# Mutating a minibinder against a bacterial TUDOR domain-containing protein

The binder covered a patch of strands and adjoining loops on the bacterial hypervirulence associated protein TUDOR domain-containing protein. This surface mixed aromatic and aliphatic side chains with charged groups and exposed backbone. All structures and binding effects described here came from computational prediction, and none was measured at the bench.

Target sequence: MRKGTQVSWKYGTGTATGKIEETHKESVTRKLQGAEITRNGTPDNPAFLIVQENGDRVLKLQSEVKAAVPKAKK

Starting binder, 87 residues: GKSKKQELIEIGQEIYKELGQESAAEEFKEDVLSMPKAAAEKDLAILKNPEYRRERKRFLKRNPELAKKGISPSMFLRISKEVAKSL

Backbone model:
Amino acid sequence: MRKGTQVSWKYGTGTATGKIEETHKESVTRKLQGAEITRNGTPDNPAFLIVQENGDRVLKLQSEVKAAVPKAKK
Amino acid sequence: GKSKKQELIEIGQEIYKELGQESAAEEFKEDVLSMPKAAAEKDLAILKNPEYRRERKRFLKRNPELAKKGISPSMFLRISKEVAKSL
Repeated sequence: MRKGTQVSWKYGTGTATGKIEETHKESVTRKLQGAEITRNGTPDNPAFLIVQENGDRVLKLQSEVKAAVPKAKK
Repeated sequence: GKSKKQELIEIGQEIYKELGQESAAEEFKEDVLSMPKAAAEKDLAILKNPEYRRERKRFLKRNPELAKKGISPSMFLRISKEVAKSL
């Protein structure tokens, strides 16, 4: 998956989406939404920094996301 | 002031401590940080309802298998929404 790819992930009771901003094939830590979040990326399971439409960013491993197909707008 | 996500995290982690499941508290924090802000606000409103604590305890007594194996963040929020139907 490359920068700009739309991805989805599950939270609690729902699904969220965002676009990949960065890819890290090593351990990465970021301060996101007032908290330090770490993901241990590897070449086979990289960590993505993902930006949501409202600007909030999350860290997710490739194994934690799916490629999202943009839905047709109504 | 304290954000709605921070409030939700604090209340949820207190509940995990009451349940004897402090190891899940960090998982819950990351789950809240992964959700849209609007979803966090809805979940926070449920947990802040004065009757929620009593009704949650009643629900878990009726569903003991959910309480004994540890409650994932997704299950915790699903239980909370089910409890909210009775508030």

In the starting model, binder Asp31, Met35, Pro36 and Ala39 gathered around target Tyr11. From the binder's second helix, Leu33 lay against target Gln33 and Ile37, and Glu30 formed a salt bridge with target Arg39. The first helix reached target Gln33, while the fifth rested on the target loop carrying Gly12 and Thr13.

## Candidate 1: tyrosine in place of Ile9, alanine in place of Ser74

For this variant, predicted affinity improved greatly over the starting design. Binder Ile9, in the first helix, had made no stable contact, whereas the longer tyrosine hydrogen-bonded to the backbone of target Gln33. Nearby, binder Ser3 gained a bond to Gln33, and binder Lys5 switched its bond from that residue to target Gln52. In the fifth helix, alanine sat against target Gly12 as serine had. The new bonds offered a plausible explanation, but neither mutation was tested alone. Both were carried forward.

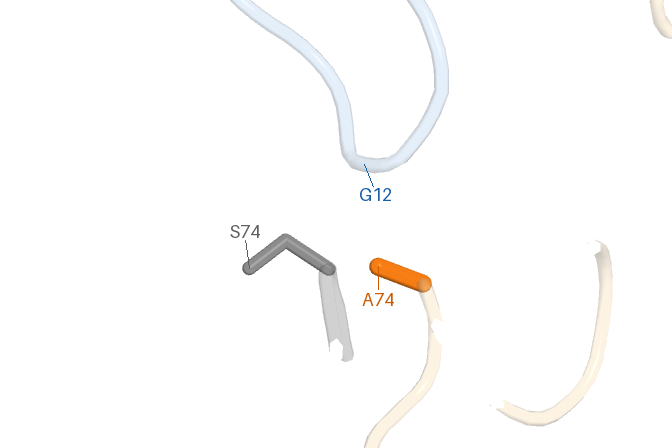
Alanine in place of binder Ser74 beside target Gly12, with the old side chain gray, the new one orange and the target's residues blue. Each close-up shows one of several predicted models, with close polar atoms joined by dashes; the discussion ignores those that don't recur across predictions.

## Candidate 2: glycine in place of Ser34

Computed affinity following this mutation was about level with the best design so far. Glycine, in the second helix, gave up the serine's hydrogen bond to target Lys60, but its backbone still bonded to target Trp9 and also reached Gln52. The hydroxyl therefore seemed dispensable. The mutation was not adopted here.

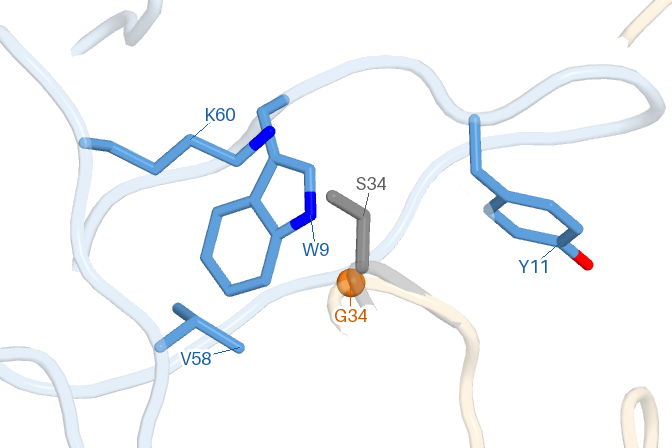
Glycine in place of binder Ser34, with target Trp9, Tyr11, Val58 and Lys60.

## Candidate 3: glutamine in place of Leu77

Put simply, glutamine was predicted to make the binder stick more tightly. Leucine in the fifth helix had only leaned on target Thr13, while glutamine hydrogen-bonded to both its backbone and its side chain. An amide can donate and accept hydrogen bonds, which probably suited this polar loop better. Binder Arg78 also met Thr13, and binder Ala39 regained a contact with target Tyr11 lost in the first candidate. Gln77 was kept.

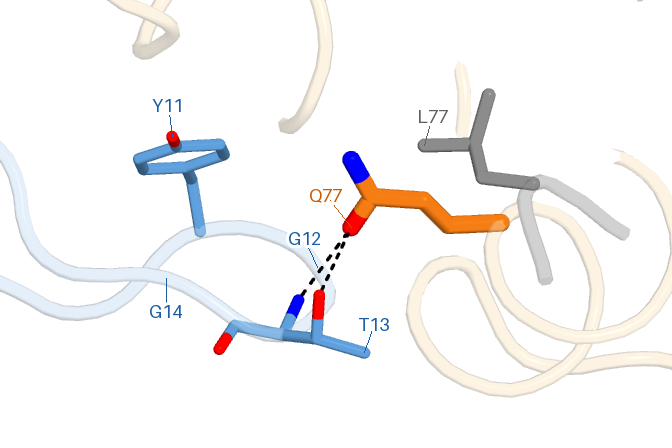
Glutamine in place of binder Leu77, alongside target Tyr11 through Gly14.

## Candidate 4: arginine in place of Gln6, proline in place of Asp31

The pair appeared highly detrimental to modelled binding, and was dropped. Binder Gln6 had only grazed target Gln33 and Gly34, whereas Asp31 had lain against target Tyr11 and bonded to the backbone of Gly12. The variant could not be placed reliably on the target. Proline may have distorted the second helix while removing that bond, though a cost from arginine in the first helix could not be excluded.

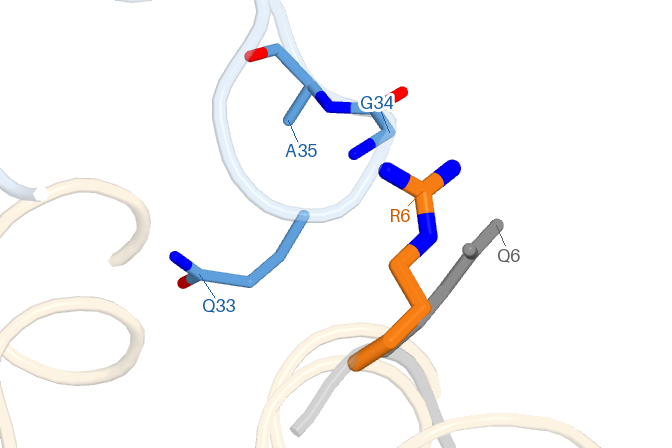
Arginine in place of binder Gln6, near target Gln33, Gly34 and Ala35.

## Candidate 5: leucine in place of both Ser34 and Lys37

These substitutions sharply reduced predicted affinity. Binder Leu34 kept the backbone bond to target Trp9, but pressed against target Val58 and Lys60 without the serine's bond to that lysine. Binder Leu37, in the third helix, touched target Asn54 as before. Bulk at position 34 may have crowded a close approach between the chains, although the two effects were not separated. Neither mutation was retained.

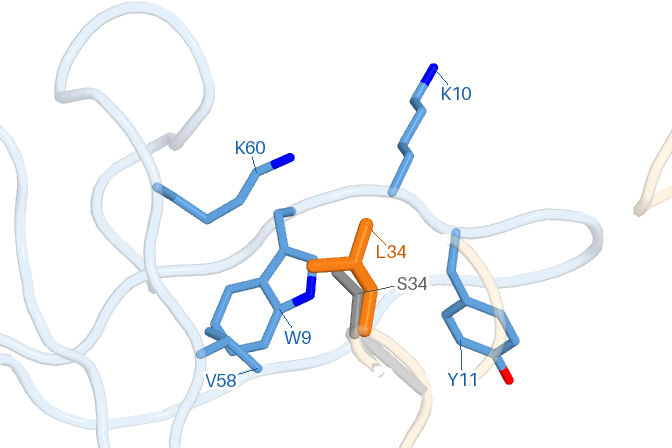
Leucine in place of binder Ser34, with target Trp9, Tyr11, Val58 and Lys60.

## Candidate 6: phenylalanine in place of Pro36

With phenylalanine in place, the binder was predicted to fall far short of the best design so far. Proline, in the loop after the second helix, had nestled against target Tyr11 and Ala16. Its replacement left no trustworthy bound arrangement, suggesting that the loop needed proline's compactness, its rigidity or both. Proline stayed.

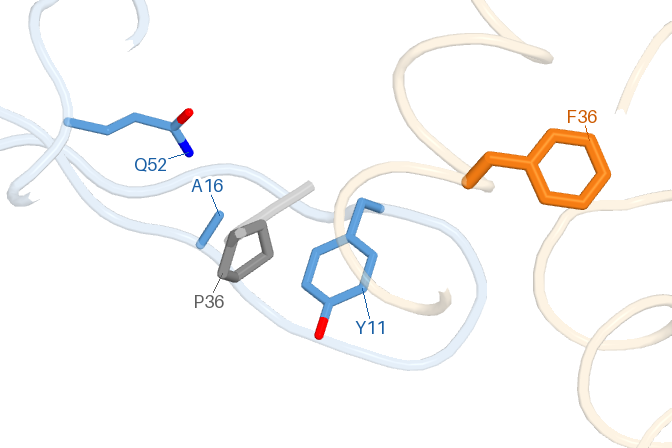
Phenylalanine in place of binder Pro36, overlaid on the earlier design's pose near target Tyr11, Ala16 and Gln52.

## Candidate 7: aspartate in place of Glu30, phenylalanine in place of Ala39

For this variant, computed affinity declined steeply. Binder Asp30 preserved the salt bridge to target Arg39 and added one to Lys60, while Phe39 in the third helix met target Tyr11 as alanine had. The contacts did not explain the decline, and both mutations were set aside.

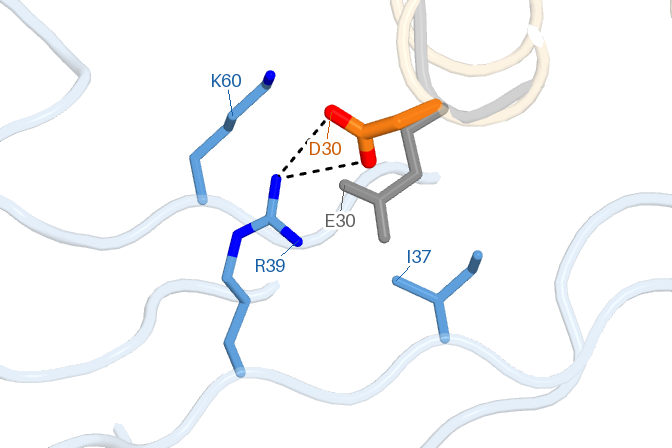
Aspartate in place of binder Glu30, with target Ile37, Arg39 and Lys60.

## Candidate 8: leucine in place of Ala39

Relative to the best design so far, expected affinity decreased greatly. Leucine still touched target Tyr11, and only the contact between binder Arg78 and target Thr13 disappeared. Together with the preceding candidate, this suggested that the space beside the tyrosine ring suited a small side chain. Alanine was retained.

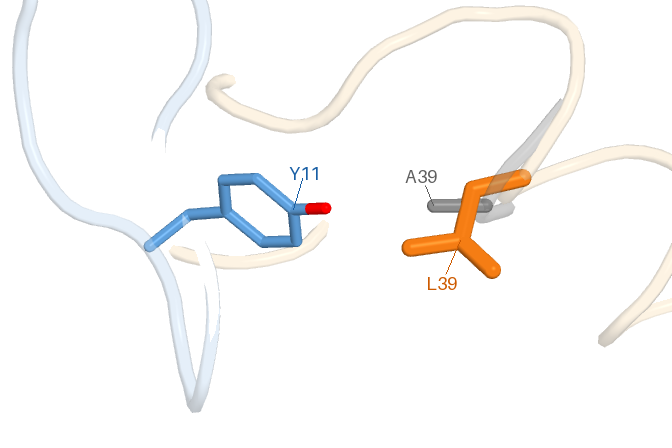
Leucine in place of binder Ala39, beside target Tyr11.

## Candidate 9: phenylalanine in place of Leu33

In short, phenylalanine made the modelled binder hold much less tightly. The ring kept contact with target Ile37 but traded Gln33 for Ala35. Binder Ser3 lost its bond to target Gln33, and binder Lys5 turned to that residue, giving up target Gln52 and a salt bridge with Asp56. The larger side chain may have unsettled the start of the first helix. It was not kept.

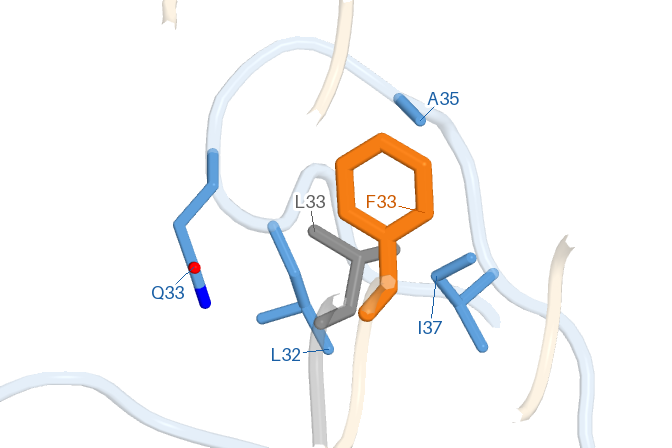
Phenylalanine in place of binder Leu33, among target Leu32, Gln33, Ala35 and Ile37.

## Candidate 10: leucine in place of Glu30, histidine in place of Leu33

Together these mutations looked very harmful to predicted binding. Uncharged binder Leu30 forfeited the salt bridge to target Arg39 and found no lasting partner. Binder His33 touched target Leu32, Ile37 and Val58 and bonded to the backbone of Leu59, but the same Ser3 and Lys5 links broke as with phenylalanine. Either mutation could have contributed, and both were discarded.

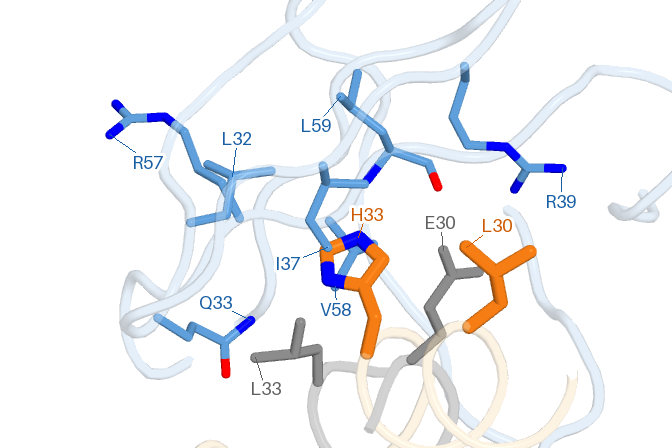
Leucine in place of binder Glu30 and histidine in place of Leu33, with target Leu32, Ile37, Arg39, Val58 and Leu59.

## Candidate 11: lysine in place of Gln6, tyrosine in place of Glu30

The two substitutions greatly reduced computed affinity and were not adopted. Binder Lys6 lost even the glutamine's glancing contact. Binder Tyr30 lay against target Ile37, Arg39 and Lys60, bonding to Arg39 and the Leu59 backbone. These additions may not have repaid the loss of the salt bridge and of the bonds from binder Ser3 to target Gln33 and binder Lys5 to target Gln52.

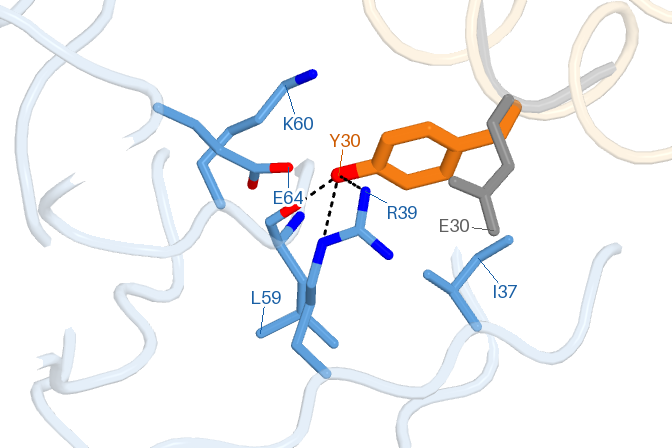
Tyrosine in place of binder Glu30, with target Ile37, Arg39, Leu59 and Lys60.

## Candidate 12: arginine in place of Lys5, glutamine in place of Ala74

With both in place, the binder was predicted to underperform the best design so far. Binder Arg5 held the salt bridge to target Asp56 but lost the bond to Gln52, as did the backbone of binder Met35. Contacts with target Ala35 and Asn54 also lapsed, while binder Gln74 still met target Gly12. Arginine's broader tip may have fitted less well, but its effect was not isolated. Neither mutation was kept.

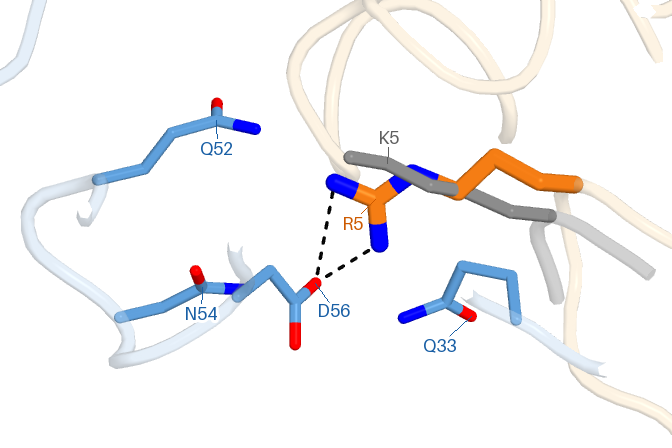
Arginine in place of binder Lys5, with target Gln33, Gln52, Asn54 and Asp56.

## Candidate 13: histidine in place of Tyr9, aspartate in place of Ala74

For this pair, modelled affinity declined sharply. Binder His9 preserved the bond to the backbone of target Gln33, whereas Asp74 no longer settled on target Gly12. A carboxylate is costly to strip of water and may have been unsuited to that contact, though histidine could also have mattered. The pair was dropped.

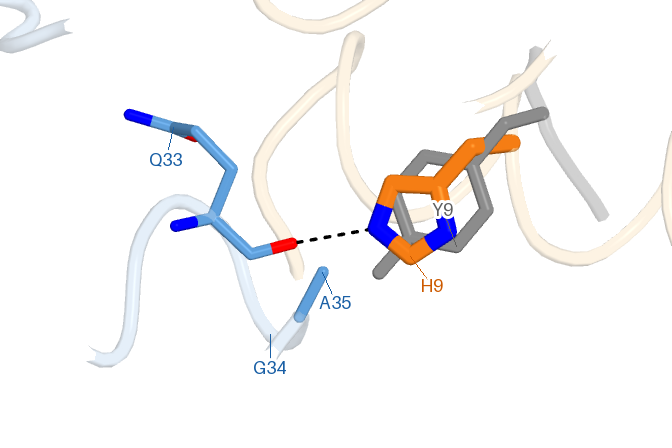
Histidine in place of binder Tyr9, beside target Gln33, Gly34 and Ala35.

## Candidate 14: histidine in place of Leu33

Predicted affinity following this single mutation fell far below that of the best design so far. Histidine touched target Ile37 and Val58 and bonded to the Leu59 backbone, but left Gln33. Binder Ser3 and Lys5 again lost their bonds to target Gln33, Gln52 and Asp56. Histidine was thus unfavorable even with binder Glu30 intact, perhaps because a flat ring could not reproduce leucine's fit. Leucine stayed.

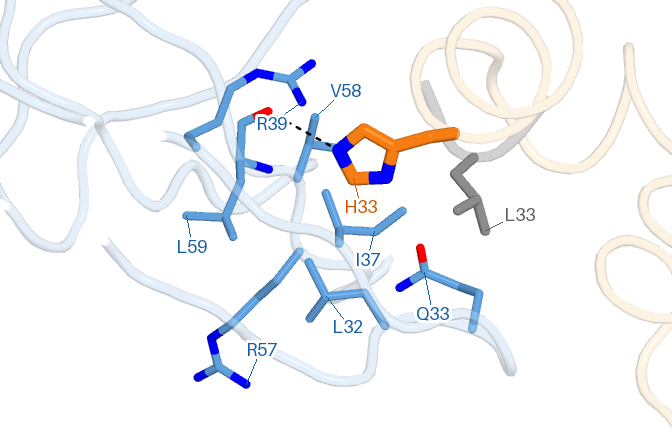
Histidine in place of binder Leu33, with target Gln33, Ile37, Val58 and Leu59.

## Candidate 15: leucine in place of Gln6, glutamine in place of Met35

Put simply, these mutations were expected to loosen the binder's hold. Binder Leu6 made fuller contact with target Gly34, while Gln35 stayed against target Tyr11 but lost the backbone bond to Gln52. Binder Ser3 and Tyr9 also lost their bonds to target Gln33. The missing hydrogen bonds may have outweighed the added packing, and neither mutation went forward.

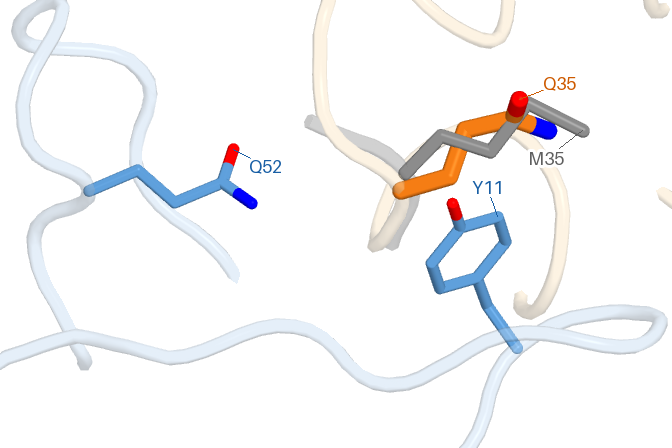
Glutamine in place of binder Met35, with target Tyr11 and Gln52.

## Candidate 16: glycine in place of Ser34, glutamate in place of Asp43

This combination appeared beneficial to predicted binding. Binder Gly34 kept the backbone bonds to target Trp9 and Gln52, shedding the serine's packing against Trp9 and its bond to Lys60. Neither acid at position 43, in the third helix, engaged the target consistently, so the contacts left the gain unexplained. Glycine alone had been neutral, but that was before Gln77 was introduced, so neither mutation could take sole credit. Both were carried forward.

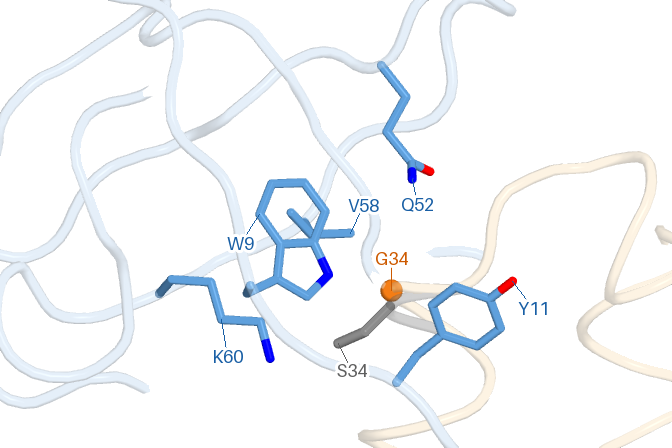
Glycine in place of binder Ser34, with target Trp9, Tyr11, Gln52, Val58 and Lys60.

## Candidate 17: phenylalanine in place of Pro36, leucine in place of Ala74

These substitutions severely reduced expected affinity and were discarded. Binder Pro36 had contacted target Tyr11 and Ala16, and Ala74 had contacted target Gly12, but the variant yielded no dependable complex. Phenylalanine alone had already done the same, so little could be learned about leucine.

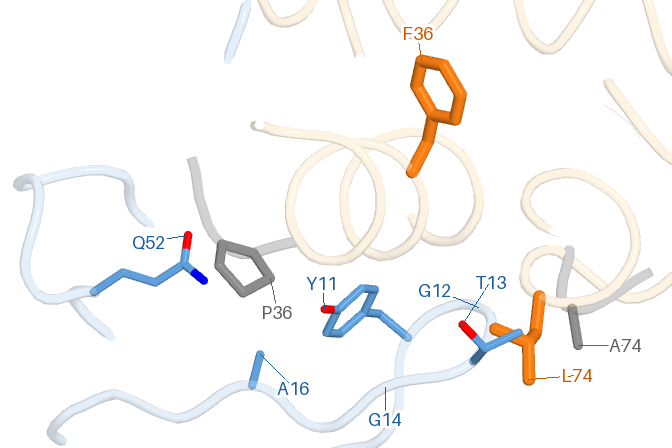
Phenylalanine in place of binder Pro36 and leucine in place of Ala74, overlaid on the earlier design's pose near target Tyr11, Gly12, Thr13 and Ala16.

## Candidate 18: valine in place of Tyr9, tryptophan in place of Leu33

With these in place, the binder trailed the best design so far by a wide margin in predicted affinity. Valine lost the tyrosine's bonds to the backbone of target Gln33 and Ala35. Tryptophan met target Ala35 and Ile37, and the binder's Ser3 and Lys5 links broke as they had with the other rings at position 33. Both shorter reach and added bulk may have contributed. Neither mutation was kept.

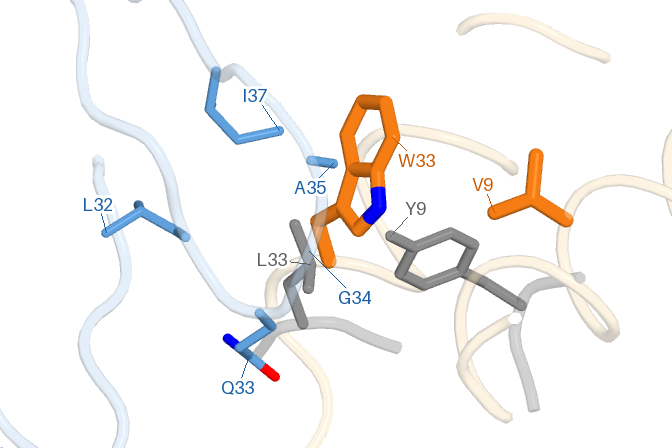
Valine in place of binder Tyr9 and tryptophan in place of Leu33, with target Leu32 through Ala35 and Ile37.

## The resulting design

Candidate 16 was the best overall, with predicted binding far better than the start and a confidently modelled interface. It carried Tyr9, Gly34, Glu43, Ala74 and Gln77.

Final sequence: GKSKKQELYEIGQEIYKELGQESAAEEFKEDVLGMPKAAAEKELAILKNPEYRRERKRFLKRNPELAKKGISPAMFQRISKEVAKSL

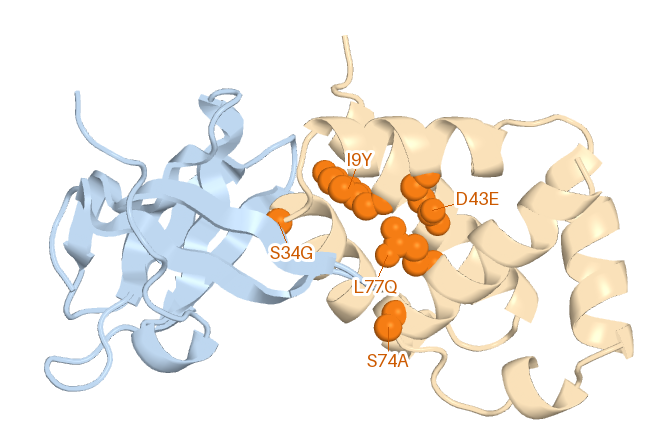
The whole final complex, with the target pale blue, the binder pale orange and side chains that differ from the start as orange spheres.

## What the target wanted from a binder

Around target Tyr11, the predictions favored a close fit from binder Asp31, Met35, a compact Pro36 and a small Ala39. Binder position 34 bonded through its backbone to target Trp9 and Gln52, and accommodated glycine or serine. Beside it, the models preferred aliphatic Leu33 against target Gln33 and Ile37, and the best designs retained acidic Glu30 opposite target Arg39.

At the edges, they favored polar groups with enough reach: binder Gln77 at target Thr13, Tyr9 at the backbone of target Gln33 and Ala35, and Lys5 at target Gln52 and Asp56. Of these, only Gln77 was tested alone. A small, uncharged Ala74 covered target Gly12.

The changes most clearly disfavored were rings at binder position 33, phenylalanine at 36 and added bulk at 39. Proline at 31, leucine at 34, aspartate at 74 and replacements for Glu30 also fared poorly, though only in pairs. Extra contacts often accompanied weaker predicted binding, especially when existing hydrogen bonds and salt bridges were lost.